User: What surface does this 81-residue minibinder cover on its target, a sigma-70 family RNA polymerase sigma factor from Tissierellia?

Target: MRCIKIKINRKEFEELFNKYKTDIYRLAYTYVNNQADALDIVQETAYQSYLSKNKLKDKSKFKSWILKIAANKSKDLLRKNKPILVGDISILENIEAEDKASLAIFLDNLKTLSLDEKNIIVLKIYFNYTFEMIADELGITVSTGKSRYYRALEKLKLEEESI

Starting binder: MLKKIYEKLLPIAFNQYQRFLAAGGGGTPESQKAIKDFLKAYQELKDALDDADEEDEEWAAEVVRLGNKLFKRLLALLASQ

The two are predicted to dock like this:
């Protein structure tokens, strides 16, 4: 049996990738919320998808296939950039002073929350994790993560109303 | 530097607002009020940061106050679904 390594030649791949490059960037930006990281993800997606183009059997699925690779690269970057969670922000040795200070200000708004509640709010809002990523990180179900997240939000909202 | 610190928080807040809208938020009177309140707080902080006077203690206190207000409006928005 002859193994066909490439259904998409290099020129065709470049044309298809360029067609969806903006969609890849926009998806990455929704995860990482900055231009430099989103552009890095576009480059990583180009590299990984080119190496894996033999795995795509149906060219009509190129868009959904490439965007899945971009989403996975975006999630990987979020996990790589996660600080040590909760308790003592001073142990975040690889983060610039302004980034430590902005996270500290964010955490100060959460001071009435339990540690578990803080972790979920910080991951979801500050670090832009999905509930799937939070579930994986904290060793809980997606349903539990959602429940804790919205209960934490409601607790903070009720504290606002007590003014 | 206080300006740089709060300038990192603005895009975080705005991105969460955009995700709220993309998920279909804003369909109730409660959520419409939360959107209005959030956008007002966002603009107030942004204006204060654009007109920065980092040597002015009153400016610094105002930025901290506006930052806390923005955060609270964001939480109310996200809780409104």

Expert: It covers a mostly helical surface, where the target's hydrophobic I105, F106, I125, L153 and L156 lie among polar and charged residues. Binder helices 1 and 3 provide most of the contact. All structures and outcomes here are computed predictions, untested by experiment.

User: What do the binder mutations N to W at position 68 and A to F at position 79 do?

Expert: Predicted affinity decreases sharply, so the starting design stays. Originally, these helix 3 residues graze target N109 and touch target L153, respectively. The variant cannot be placed reliably; the larger rings may crowd the interface, but neither is tested alone.

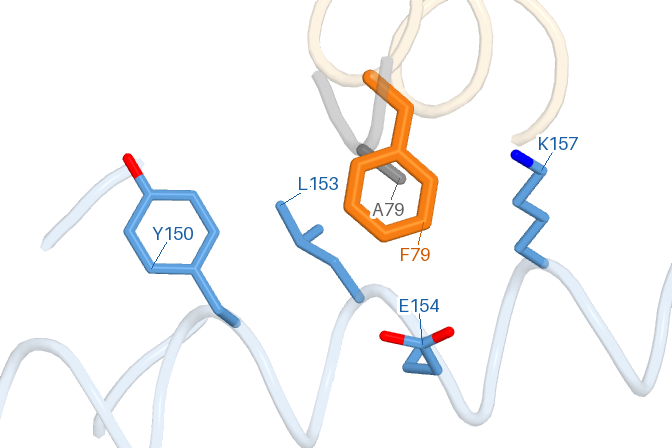
A to F at position 79 beside target Y150, L153, E154 and K157, with the old side chain gray, the new orange and target residues blue. Each close-up shows one of several predicted models, with close polar atoms joined by dashes; the text follows the consensus of the predictions, so the two can differ.

User: And Y to I at position 6 with K to S at position 72?

Expert: There is a large decrease in predicted affinity, and both are dropped. Binder Y6 ordinarily rests against target I105, and binder K72 against target E160. Shorter side chains may lose that support, though no dependable pose shows it.

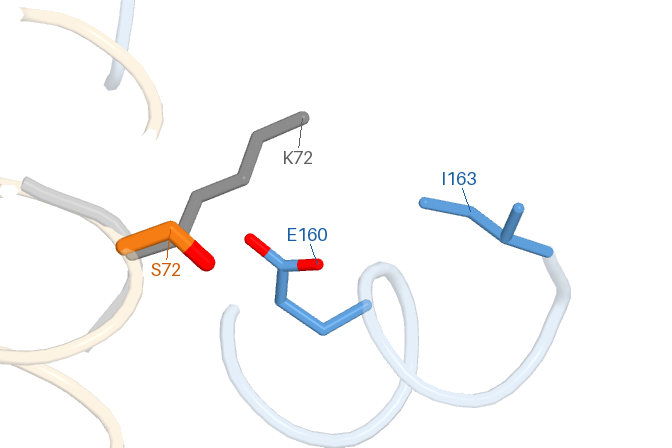
K to S at position 72, overlaid on the earlier pose, near target E160 and I163.

User: What about P to S at position 11?

Expert: Predicted affinity increases, making this the best design so far. Serine keeps the backbone hydrogen bond to target N33 and adds one through its side chain. Removing proline may also steady helix 1.

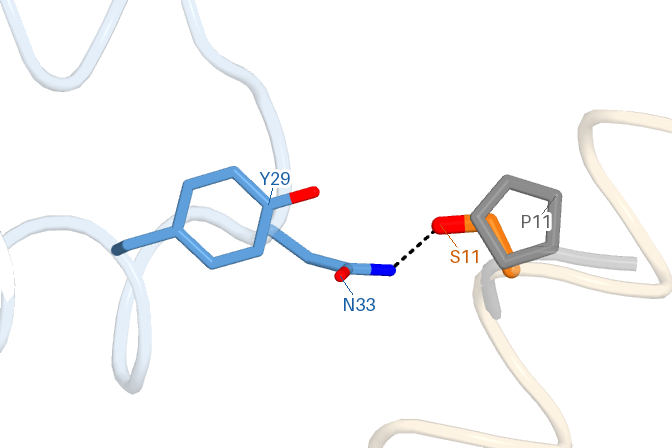
P to S at position 11, near target Y29 and N33.

User: Next, R to N at position 19 and K to R at position 72?

Expert: The pair increases predicted affinity and carries forward. Binder N19 retains a hydrogen bond to target N128, though it loses arginine's packing there and its bond to target T30. Binder R72 adds a salt bridge with target E160. Either mutation could be responsible.

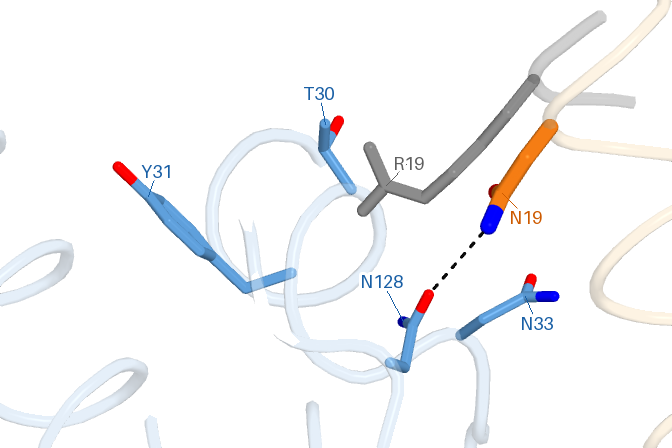
R to N at position 19, near target T30, Y31, N33 and N128.

User: How do L to G at position 9 and L to F at position 78 fare?

Expert: Predicted affinity decreases, so both leucines stay. Glycine gives up packing against target S102 and I105 and may loosen helix 1. Binder F78 reaches target L153 as well as I125, but its own effect is unresolved.

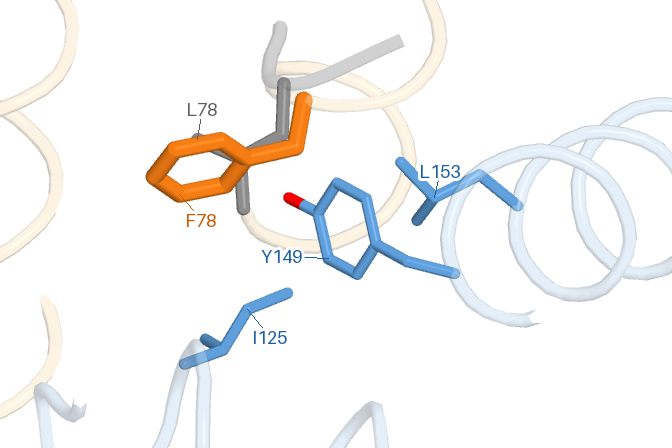
L to F at position 78, near target I125, Y149 and L153.

User: And I to M at position 12?

Expert: This mutation decreases predicted affinity and is discarded. Methionine still meets target I125 but trades target Y126 for F106. The stiffer, branched isoleucine probably fits this patch better.

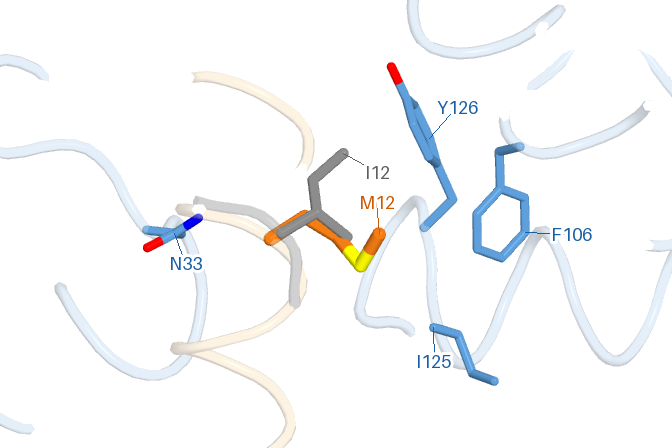
I to M at position 12, near target F106, I125 and Y126.

User: What follows from R to L at position 72 with L to V at position 78?

Expert: A decrease in predicted affinity, so neither is kept. Binder L72 touches target E160 without the salt bridge, while binder position 78 shifts from target I125 to L153. Either loss could matter.

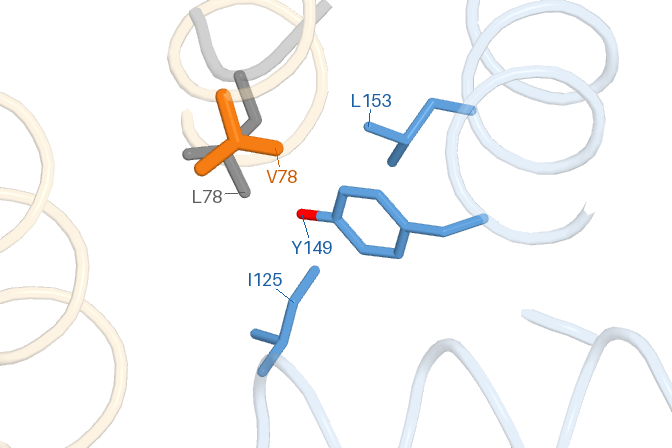
L to V at position 78, near target I125, Y149 and L153.

User: And F to L at position 71 with L to W at position 78?

Expert: Predicted affinity decreases, and the best design so far stands. Binder position 71 exchanges target L110 for I105, and tryptophan leaves target I125 for L153. Both remain hydrophobic, suggesting that shape matters here.

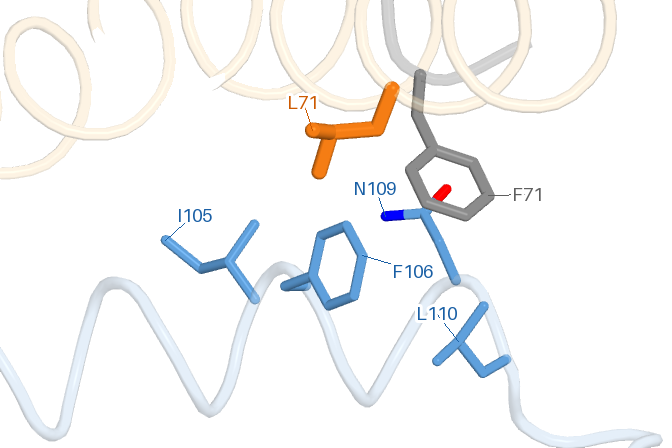
F to L at position 71, near target I105, F106, N109 and L110.

User: What about M to S at position 1 and A to Y at position 13?

Expert: This step increases predicted affinity, and both are adopted. Neither old residue has a consistent target contact. Now binder S1 makes a backbone hydrogen bond with target E98, and binder Y13 reaches from helix 1 to target F106, plausibly a favorable aromatic pairing. The credit cannot be divided.

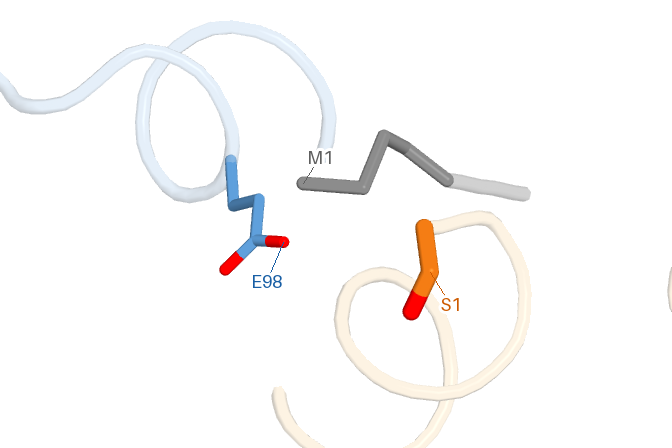
M to S at position 1, near target E98.

User: Then S to D at position 1?

Expert: Predicted affinity is about the same, and serine stays. Aspartate loses the bond to target E98, suggesting that it contributes little.

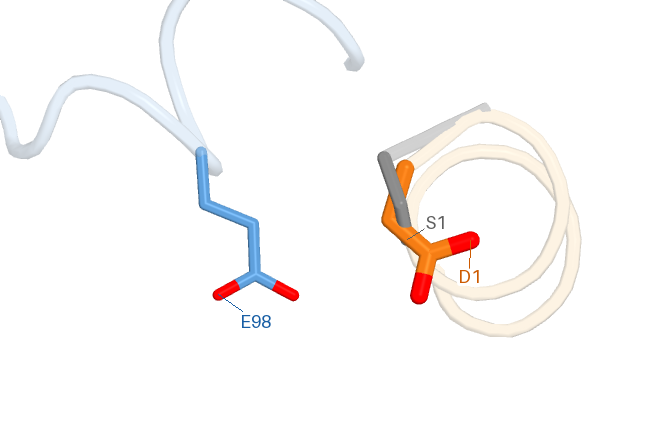
S to D at position 1, near target E98.

User: How about S to N at position 11 with N to L at position 68?

Expert: Predicted affinity holds steady, so neither carries forward. Binder N11 keeps only the backbone bond to target N33, and binder L68 still just grazes target N109. Serine's earlier benefit may therefore come mainly from replacing proline.

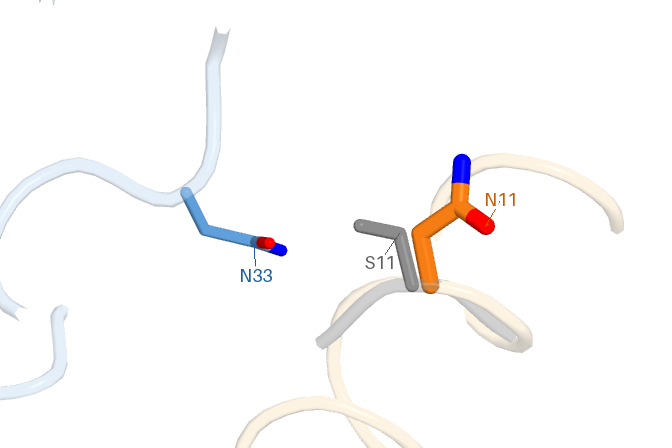
S to N at position 11, near target N33.

User: And Y to F at position 13 with A to L at position 79?

Expert: There is little change in predicted affinity, and both are set aside. Phenylalanine still meets target F106, so tyrosine's hydroxyl seems dispensable. Leucine lies more fully against target L153, E154 and K157, without evident benefit.

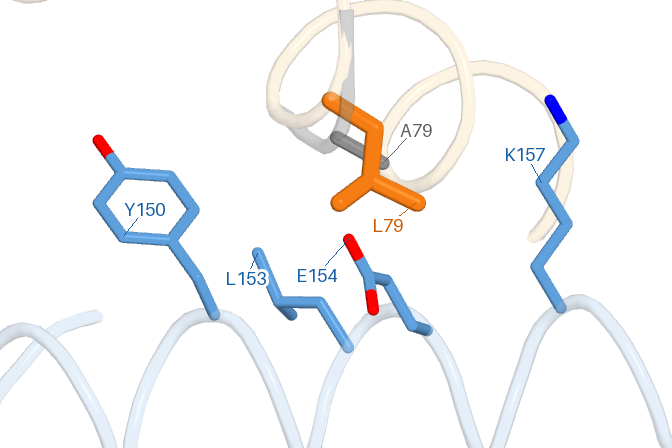
A to L at position 79, near target Y150, L153, E154 and K157.

User: What do R to N at position 72 and L to I at position 75 do?

Expert: Together they increase predicted affinity, giving the best design so far. Binder N72 stays against target E160, while binder I75 extends leucine's contact with target L156 to L153 and K157. Binder F71 also gains target L110, and binder L78 gains target L153. Helix 3 may sit more snugly, though neither mutation is isolated.

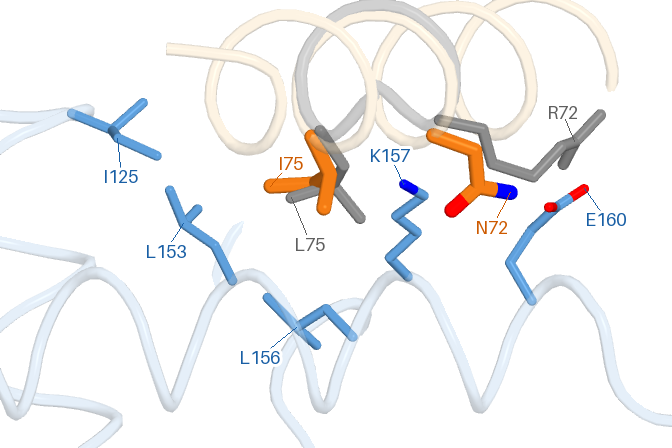
L to I at position 75 and R to N at position 72, near target L153, L156, K157 and E160.

User: And Y to R at position 13 with F to I at position 71?

Expert: Predicted affinity decreases greatly, so both rings stay. Each normally contacts target F106, with binder F71 also covering target N109 and L110. The variant has no trustworthy pose; losing the rings and putting charge beside a hydrophobic patch are plausible causes.

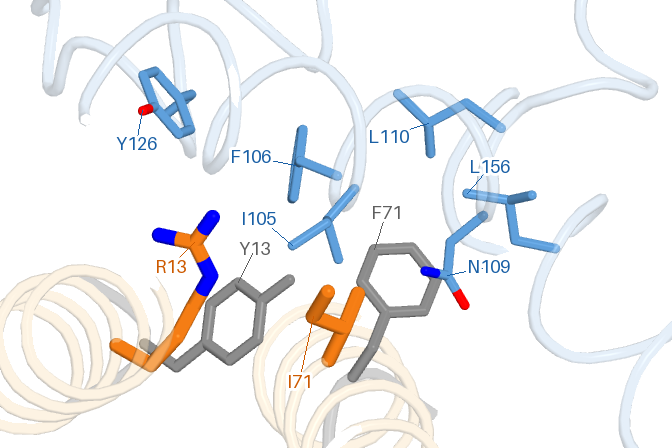
Y to R at position 13 and F to I at position 71, near target I105, F106, N109 and L110.

User: What about I to V at position 75?

Expert: Predicted affinity barely moves, and isoleucine remains. Valine also touches target L153, L156 and K157, so a smaller branched side chain apparently suffices.

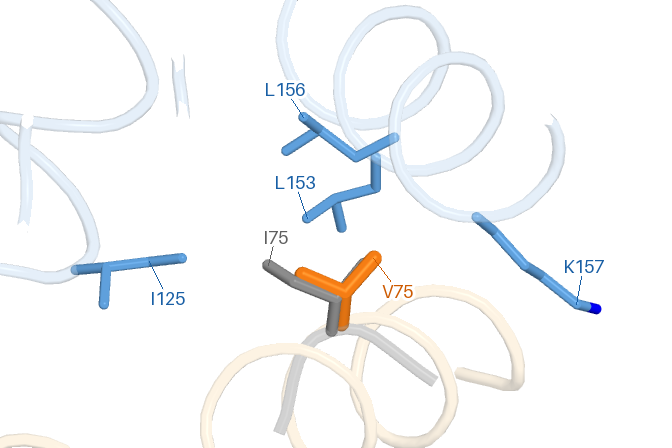
I to V at position 75, near target I125, L153, L156 and K157.

User: And I to W at position 5?

Expert: It leaves predicted affinity essentially unchanged and is not kept. Tryptophan retains target A101 and the backbone bond with target S102, while trading packing on S102 for target E98 and I105. This part of helix 1 seems to tolerate bulk.

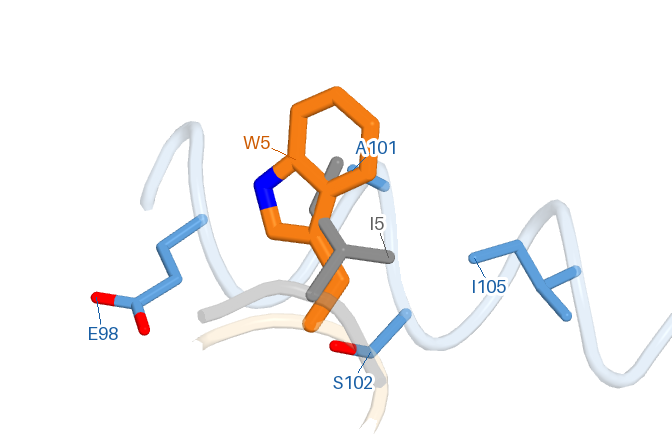
I to W at position 5, near target E98, A101, S102 and I105.

User: How about E to D at position 44 and D to N at position 56?

Expert: Predicted affinity stays level, and neither is adopted. These binder positions, in helix 2 and a loop, have no persistent target contact before or after.

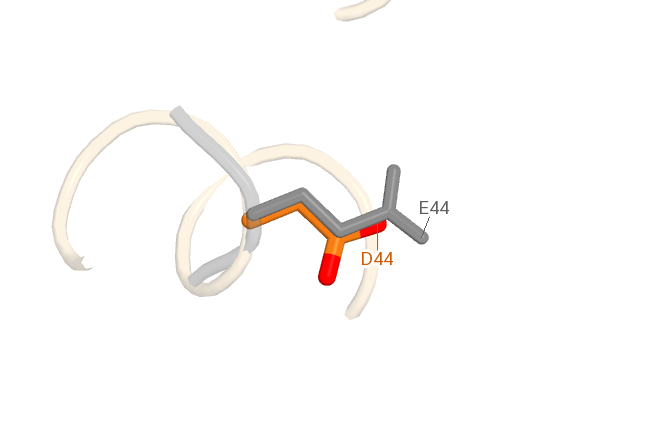
E to D at position 44, with no target residue close enough to draw.

User: Which design is best overall?

Expert: The best is this sequence: SLKKIYEKLLSIYFNQYQNFLAAGGGGTPESQKAIKDFLKAYQELKDALDDADEEDEEWAAEVVRLGNKLFNRLIALLASQ

It differs from the start by carrying S1, S11, Y13, N19, N72 and I75. Its predicted affinity is far higher, and its interface is modelled with confidence.

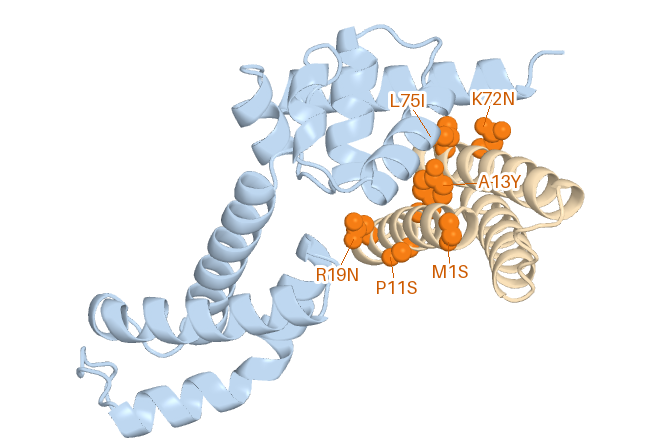
The final complex, target pale blue and binder pale orange, with side chains that differ from the start as orange spheres.

User: What does this target want from a binder?

Expert: The predictions favor a closely fitted hydrophobic center. That means aromatic rings at binder positions 13 and 71 against target F106, binder Y6 and L9 against target I105, and binder I12 against target Y126. Helix 3 does best with isoleucine or valine at 75, beside target L153 and L156, and leucine at 78 on target I125.

Around that center, the favored design uses polar side chains: binder Q16 and N19 hydrogen-bond to target N128, binder N72 meets target E160, and binder K8 and E30 form salt bridges with target D99 and K157, respectively.

In the binder, the predictions disfavor proline at 11 and methionine at 12. Less certainly, since these mutations come in pairs, they disfavor glycine at 9, replacing leucine at 78, removing the rings at 6, 13 or 71, and placing large aromatics at both 68 and 79.